Scientist: What sort of surface does this nanobody cover on its target, a bacterial RNA polymerase sigma-70 factor?

Colleague: A mostly helical one, where aromatic and aliphatic side chains lie among charged and polar groups, many of them acidic.

Scientist: Here is the target sequence, which may be a single domain of the protein: MRKDPEHKGIIIDESTLKELFNVYSDNLCTFLNYYTHDKQLIEDIIQDVFISLWEERDTINIFYIKTYLYNAARNKVLNSLRDEQNRSLLLERWASRELEKQKARDCINMEEFSSVYQQAINSLPEKCREIFTLSREQNKTYREIAGEKDLSVKTVEAQMSIAIKKVREYILNYYNGKNILPTIIITLAIQFLSLFD

And here is the starting nanobody: QLQLVESGGGLVQAGGSMRLSCAASGTILSYAMGWHRQAPGKQRELVARIALFFTRYDDSVKGRFTISRDNTKNTVYLQMNSLKVEDTAVYYCAASRNRRASSVESFDYWGQGTQVTVSS

The predicted pose of the binder on its target:
């Protein structure tokens, strides 16, 4: 058991939840159609999946979010169909195979992501980098940074806006052409890096 | 003890619009928030519900009513358009710790209600 109480988990807030819904809802709908063509049931299950994600958000590893969503959808549709007594073993095998494909594609290397984040910081112009580091890594307020750097609060805000934009662009460009959805990368940037304040 | 206070009710002509507000004494993000109504001589019924960003409406108001919320103001809104005489009722704001709440019995906290009267 780790003794470090400061291991930062990734936090899913309401805006992150909305983005995940926008990214995954159509895919989940397609997946659920393997089980049922009842559009109202599919809609209700998708809503319930995201409500469950919200309730369990403190324990969820965002890097495995696709696996979570598909497992939750599968479990909820299977529970809903239990009364029908006609569920086929073939349908179960198809759903399980699709789920395994999503798990394989859902893995993000945290060590690589951390390295890319550090590279993005190092690519910032010196003033932006100093202000960004004081804010994001040392948890100083913009007012505290303004005092330390002998700048106005407005100047600190402007430099932070520039830095956040540049770090976001660097990370998105790095993952361009990889099989990772931009929204997942933005979600990581929001939660791990505080880039959409 | 979450407290809920409704406002915005009153008299309106059929075809008109009205917006109800429900101010909460604390954060509402973790609750399902609902608007209910009770017409004279009838039982209270759920009109609209919002949990996170998911909304649900009674069939009688779909397309005419919109529930929304502002988490920074801890306020829930019911925008009512194309109002009909049968929409006349006391409207209640309510909150449930169960974000899947779908019936009157599922709601834990209630406002005192605001009267909406739609004249022909």
């Amino acid at each position: 058991m780790r003794k470090d109480p400061e291991h930062k988990g990734i936090i899913i807030d309401e805006s992150t939840l909305k983005e995940l819904f926008n990214v995954y809802s159509d895919n989940l709908c397609t997946f659920l159609n393997y089980y049922t063509h009842d559009k109202q049931l599919i809609e209700d299950i998708i809503q319930d999946v995201f409500i469950s994600l919200w309730e369990e958000r403190d324990t969820i590893n965002i890097f495995y979010i696709k696996t979570y969503l598909y497992n939750a959808a599968r479990n909820k549709v299977l529970n809903s169909l239990r009364d029908e007594q006609n569920r086929s073993l073939l349908l179960e095998r198809w759903a399980s195979r699709e789920l395994e494909k999503q798990k394989a594609r859902d893995c993000i290397n945290m060590e690589e992501f951390s390295s890319v984040y550090q590279q993005a910081i190092n690519s910032l112009p010196e003033k932006c980098r100093e202000i960004f580091t004081l804010s994001r890594e040392q948890n100083k307020t913009y007012r505290e940074i303004a005092g330390e750097k002998d700048l106005s609060v407005k100047t600190v805000e402007a430099q932070m806006s520039i830095a956040i934009k540049k770090v976001r662009e660097y990370i998105l460009n790095y993952y361009n052409g990889k099989n990772i959805l931009p929204t997942i990368i933005i979600t990581l940037a929001i939660q791990f890096l505080s880039l959409f304040d | 003890q979450l407290q809920l206070v409704e406002s915005g009710g009153g008299l309106v002509q059929a075809g008109g619009s009205m917006r109800l507000s429900c101010a909460a004494s604390g954060t509402i993000l973790s609750y399902a928030m609902g608007w209910h109504r009770q017409a004279p001589g009838k039982q209270r019924e759920l009109v609209a519900r919002i949990a996170l960003f998911f909304t649900r409406y009674d069939d009688s108001v779909k397309g005419r009513f919109t529930i929304s919320r502002d988490n920074t103001k801890n306020t829930v809104y019911l925008q009512m358009n194309s109002l009909k005489v049968e929409d006349t009722a006391v409207y209640y704001c309510a909150a449930s710790r169960n974000r899947r709440a779908s019936s009157v019995e599922s709601f834990d906290y209630w406002g005192q209600g605001t009267q909406v009267t739609v004249s022909s």

How do they meet?

Colleague: Every structure and outcome here comes from a computational prediction, with nothing measured in a lab. Numbering runs sequentially along each chain rather than by an antibody scheme.

All three binding loops take part. The binder's L29 in CDR1 lies against target E14 and W54. In CDR2, L52, F53 and F54 cover a patch that includes target L17, F21, F50 and I51, while R56 pairs with target D44. Framework residues R69 and N71 reach target E14, and R99 and R100 in CDR3 sit around target I51 and E55.

Scientist: The first trial changes the binder's CDR3 with R99V and R100M. What happens?

Colleague: The variant is a poorer predicted binder than the start. Binder R99 rests on target I51 and W54 and forms a salt bridge with E55. Binder R100 lies against I51, pairs with D48 and E55, and hydrogen bonds to S52. Valine and methionine cannot make those salt bridges, which may explain the loss, but the variant has no reliable pose to inspect.

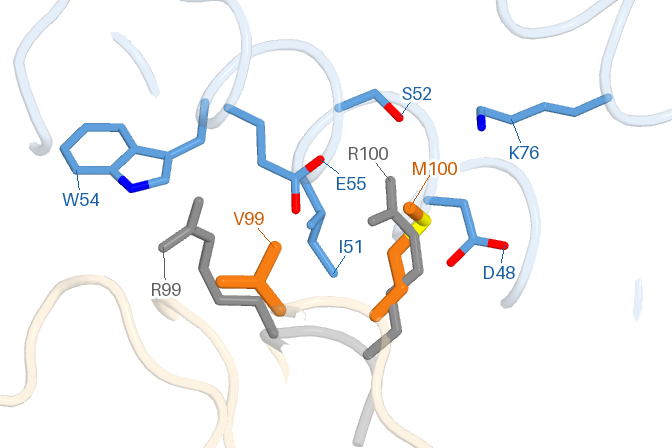
R99V and R100M are shown with old side chains in gray, new ones in orange, and target residues including D48, I51, W54 and E55 in blue. Throughout, dashed lines are the polar contacts of just the one model drawn; the text goes by what most predictions agree on, which may be fewer bonds.

Scientist: What about F54Q in CDR2, together with R100V?

Colleague: That pair comes out behind in the prediction. The binder's F54 ring fits against target F21, Q47 and F50. Glutamine puts a polar group at that largely aromatic site, while valine lacks the reach and charge of R100. Either could hurt, and where the new side chains sit is uncertain.

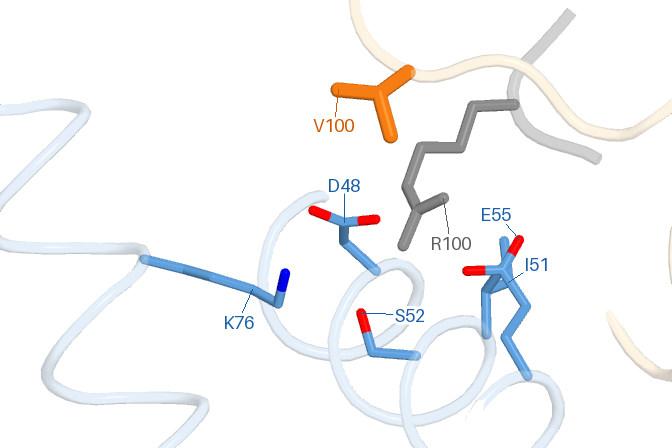
R100V is shown near target D48, I51, S52 and E55, with the variant laid onto the earlier design's pose.

Scientist: How do S30D in CDR1 and S103T in CDR3 fare?

Colleague: They give a better predicted binder, which becomes the running best. Neither serine has a steady contact with the target. The new D30 just grazes target W54, T103 still has no steady partner, and binder R56 gains a hydrogen bond to target Q47. A small adjustment of the interface may be responsible, but neither edit can be credited separately.

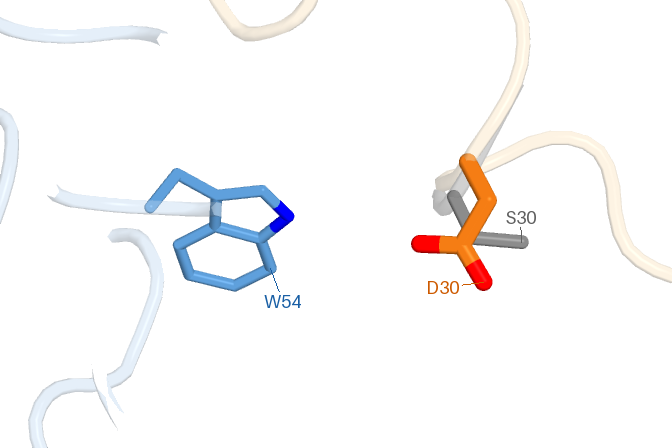
S30D is shown beside target W54.

Scientist: On that design, what does F53P do in CDR2?

Colleague: It comes out far behind in the prediction. Binder F53 lies across target L17, K18 and F21, and with proline there the complex cannot be placed with confidence. Proline removes the broad ring and constrains the backbone, so lost packing and an altered loop shape are both plausible causes.

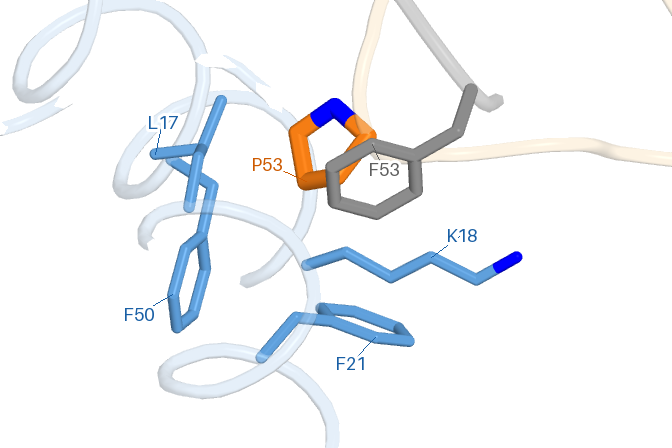
F53P is shown with target L17, K18, F21 and F50.

Scientist: And F53L combined with R100K?

Colleague: This is a much poorer predicted binder, with no dependable pose. Leucine stays hydrophobic but lacks the flat face that F53 offers target L17 and F21. Lysine stays positive but lacks arginine's branched guanidinium group, which can share hydrogen bonds among target D48, S52 and E55. Keeping the general chemical class seems insufficient at one or both positions.

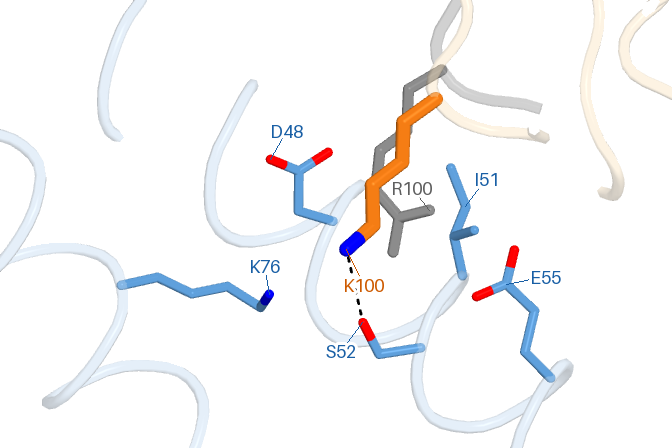
R100K is shown with target D48, I51, S52, E55 and K76.

Scientist: What comes of R99P with R100T?

Colleague: The prediction puts it far behind the running best. The arginines' salt bridges to target D48 and E55 are no longer possible, and proline may also bend CDR3 differently. That is chemical inference, since the new contacts cannot be assigned.

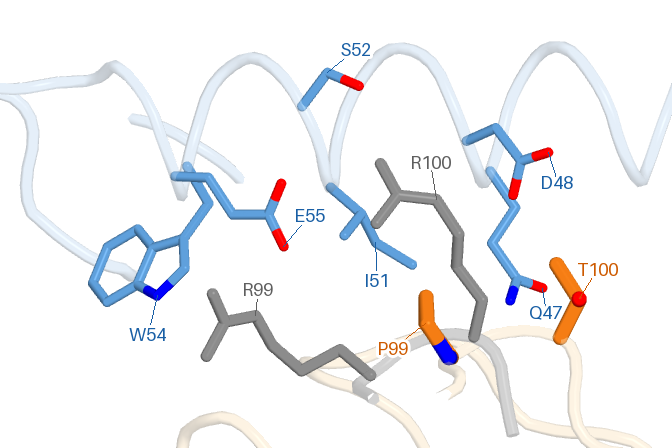
R99P and R100T are shown with target D48, I51, S52, W54 and E55.

Scientist: Suppose the edits are R56H in CDR2 and R100Y?

Colleague: The result is a far poorer predicted binder. In the running best, binder R56 pairs with target D44 and hydrogen bonds to Q47, while R100 engages the acids farther along that helix. Histidine is shorter and mostly neutral, and tyrosine is an uncharged ring, so both probably match the acidic surface less well. No trustworthy pose emerges to check this.

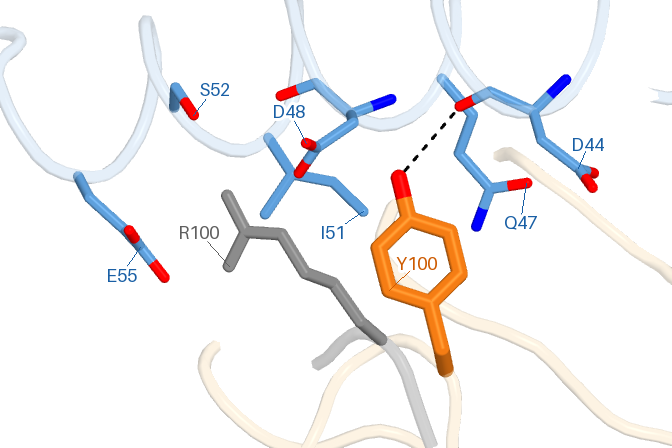
R100Y is shown with target D44, Q47, D48, I51, S52 and E55.

Scientist: And R56L with R100D, at the same positions?

Colleague: That variant also comes out far behind in the prediction, and its placement is uncertain. Leucine cannot reproduce the polar links from binder R56 to target D44 and Q47. Aspartate brings a negative charge to where R100 meets target D48 and E55, so repulsion is a likely contributor.

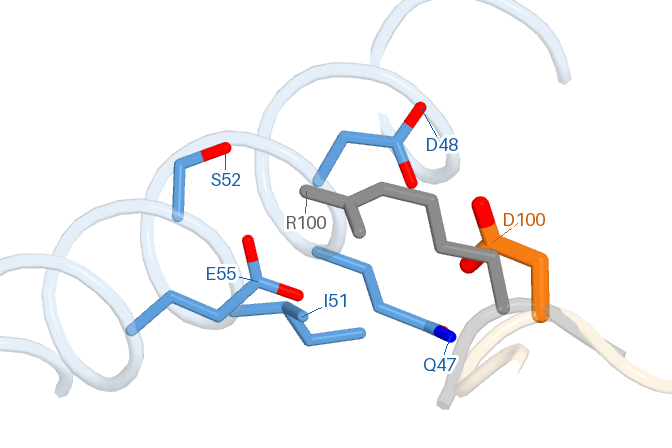
R100D is shown with target Q47, D48, I51, S52 and E55.

Scientist: What does S106G do in CDR3?

Colleague: It comes out about level in the prediction and is not carried forward. Neither serine nor glycine holds a steady contact with the target. The hydrogen bond from binder R56 to target Q47 disappears, which suggests that this bond is not decisive by itself.

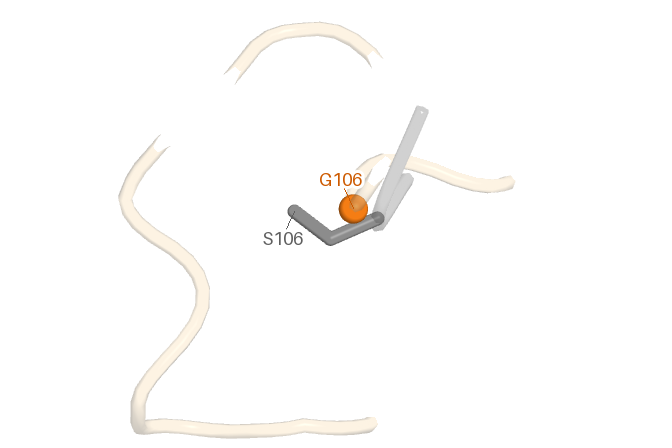
S106G is shown with no target residue close enough to draw.

Scientist: How about R49S in CDR2 with S96A in CDR3?

Colleague: Together they come out ahead in the prediction, and both join S30D and S103T in the running best. Binder R49 only brushes target Q47, and S49 has no steady contact. Position 96 has none before or after. The contacts do not explain the gain, and the trial cannot tell which edit supplies it.

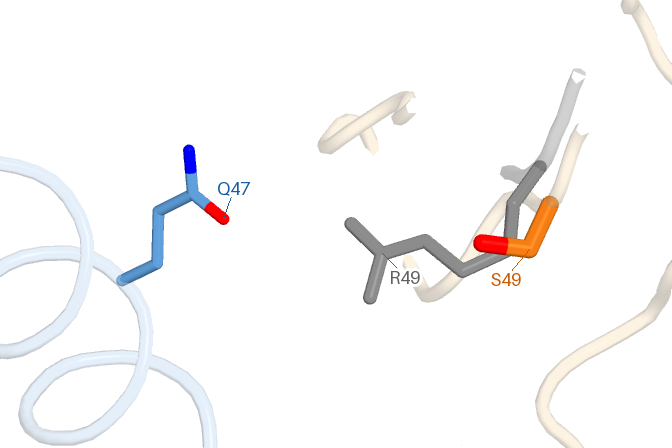
R49S is shown near target Q47.

Scientist: From there, what is the effect of F53Q and R56Y?

Colleague: They make a poorer predicted binder. Binder Q53 still lies against target K18 and F21 but loses L17. Y56 has no steady contact, whereas R56 hydrogen bonds to target Q47 in the running best. Binder F54 picks up contact with target I51, apparently without making up the difference. Glutamine seems to cover only part of the hydrophobic patch, though the edit at 56 may share the blame.

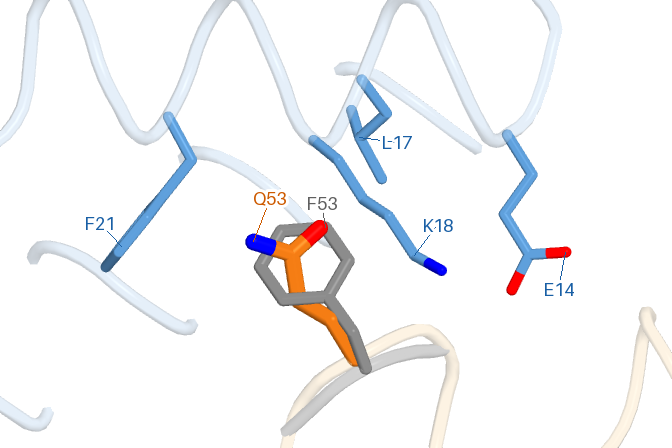
F53Q is shown with target E14, L17, K18 and F21.

Scientist: What happens with D30W in CDR1?

Colleague: It falls far behind in the prediction. Binder D30 makes only glancing contact with target W54, yet with tryptophan there is no longer a convincing pose. The large ring may not fit, or the negative charge may matter near target R57. A position with little direct contact can still be sensitive to change.

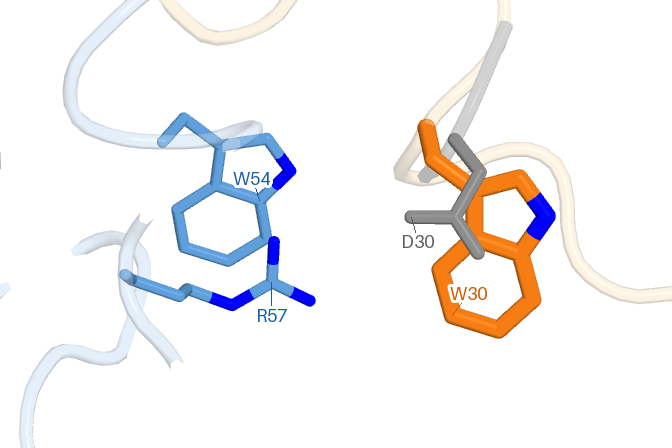
D30W is shown near target W54 and R57, with the variant laid onto the earlier design's pose.

Scientist: Where does F53Y with R100Q land?

Colleague: Far behind the running best in the prediction. Tyrosine keeps the ring of binder F53 but adds a hydroxyl, which may be hard to accommodate against target L17 and F21. Glutamine can hydrogen bond but cannot replace the salt bridges from binder R100 to target D48 and E55. The pose is uncertain, and either edit could be responsible.

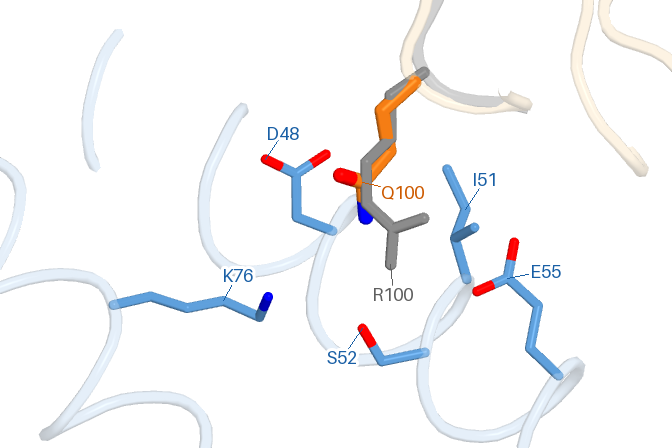
R100Q is shown with target D48, I51, S52, E55 and K76.

Scientist: And F53R on its own?

Colleague: A much poorer predicted binder results. The ring that covers target L17, K18 and F21 gives way to a flexible, positive side chain. Its position is unresolved, but a charge probably sits badly on a hydrophobic patch, especially beside the target's positive K18.

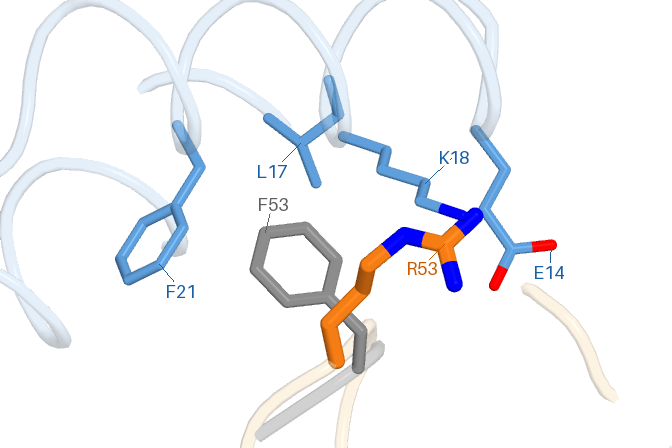
F53R is shown with target E14, L17, K18 and F21.

Scientist: What does R99L do in CDR3?

Colleague: It yields a better predicted binder and is kept in the running best. Binder L99 stays against target I51 but gives up arginine's contact with W54 and its salt bridge to E55. Meanwhile, binder D30 gains a hydrogen bond to target W54 and a salt bridge with R57.

Leucine suits the nonpolar I51, and its shorter side chain may let CDR1 settle closer to the target. Binder R100 still pairs with E55, which could make the charge at 99 dispensable. The earlier valine and proline at 99 both came with an edit to R100, so those trials never established a need for R99.

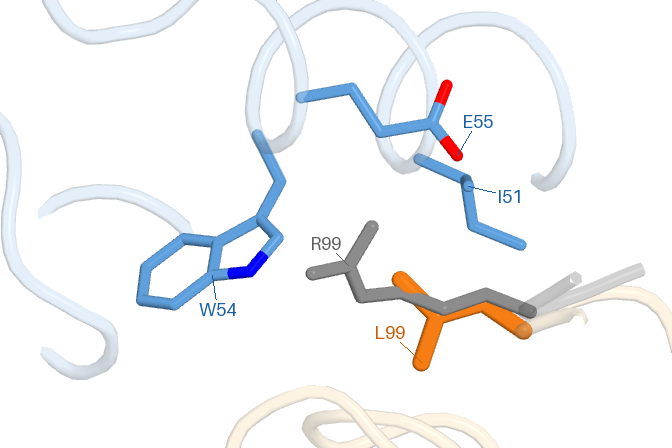
R99L is shown with target I51, W54 and E55.

Scientist: How does L29V in CDR1 do alongside R100N?

Colleague: The pair comes out behind in the prediction. Binder V29 keeps leucine's contact with target W54 but no longer reaches E14. Binder N100 touches target I51 and hydrogen bonds to D48, but the salt bridges to D48 and E55 and the bond to S52 are gone. Asparagine does remove a positive charge close to target K76, yet any relief seems outweighed by what the shorter side chains lose.

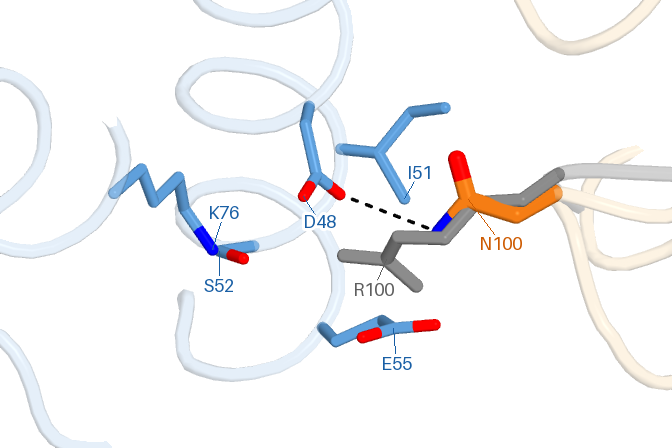
R100N is shown with target D48, I51, S52, E55 and K76.

Scientist: Which design is best overall?

Colleague: The one carrying S30D, R49S, S96A, R99L and S103T. It is a far better predicted binder than the start, although confidence in its modelled interface is only moderate. Its sequence is: QLQLVESGGGLVQAGGSMRLSCAASGTILDYAMGWHRQAPGKQRELVASIALFFTRYDDSVKGRFTISRDNTKNTVYLQMNSLKVEDTAVYYCAAARNLRASTVESFDYWGQGTQVTVSS

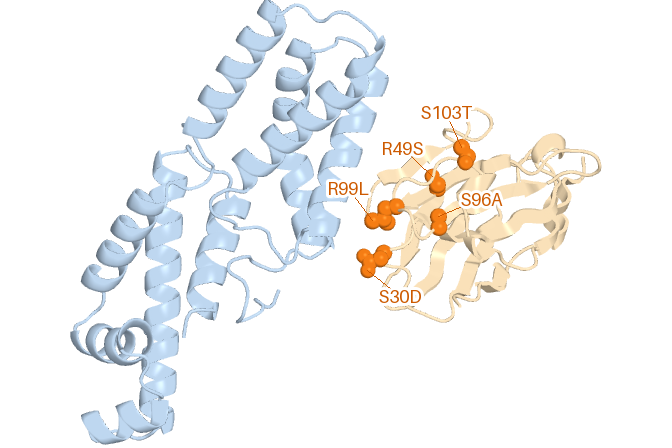
The whole final complex is shown with the target in pale blue, the binder in pale orange, and side chains that differ from the start as orange spheres.

Scientist: So what does this target want from a binder?

Colleague: The predictions favor a hydrophobic center bordered by matched charges. Binder L52, F53 and F54 cover the patch around target L17, F21, F50 and I51, with the clearest evidence for phenylalanine at 53. Leucine at 29 meets target W54, leucine at 99 suits I51, and aspartate at 30 reaches W54 and R57. Arginines at 56, 69 and 100 face target D44, E14, and D48 with E55, respectively. Every variant replacing R100 comes out behind, though each also carries another edit.

The predictions disfavor proline or arginine at 53, tryptophan at 30 and, less certainly, giving up the arginines at 56 and 100. Positive charge is not favored everywhere on this acidic face, since the best design does without it at 49 and 99.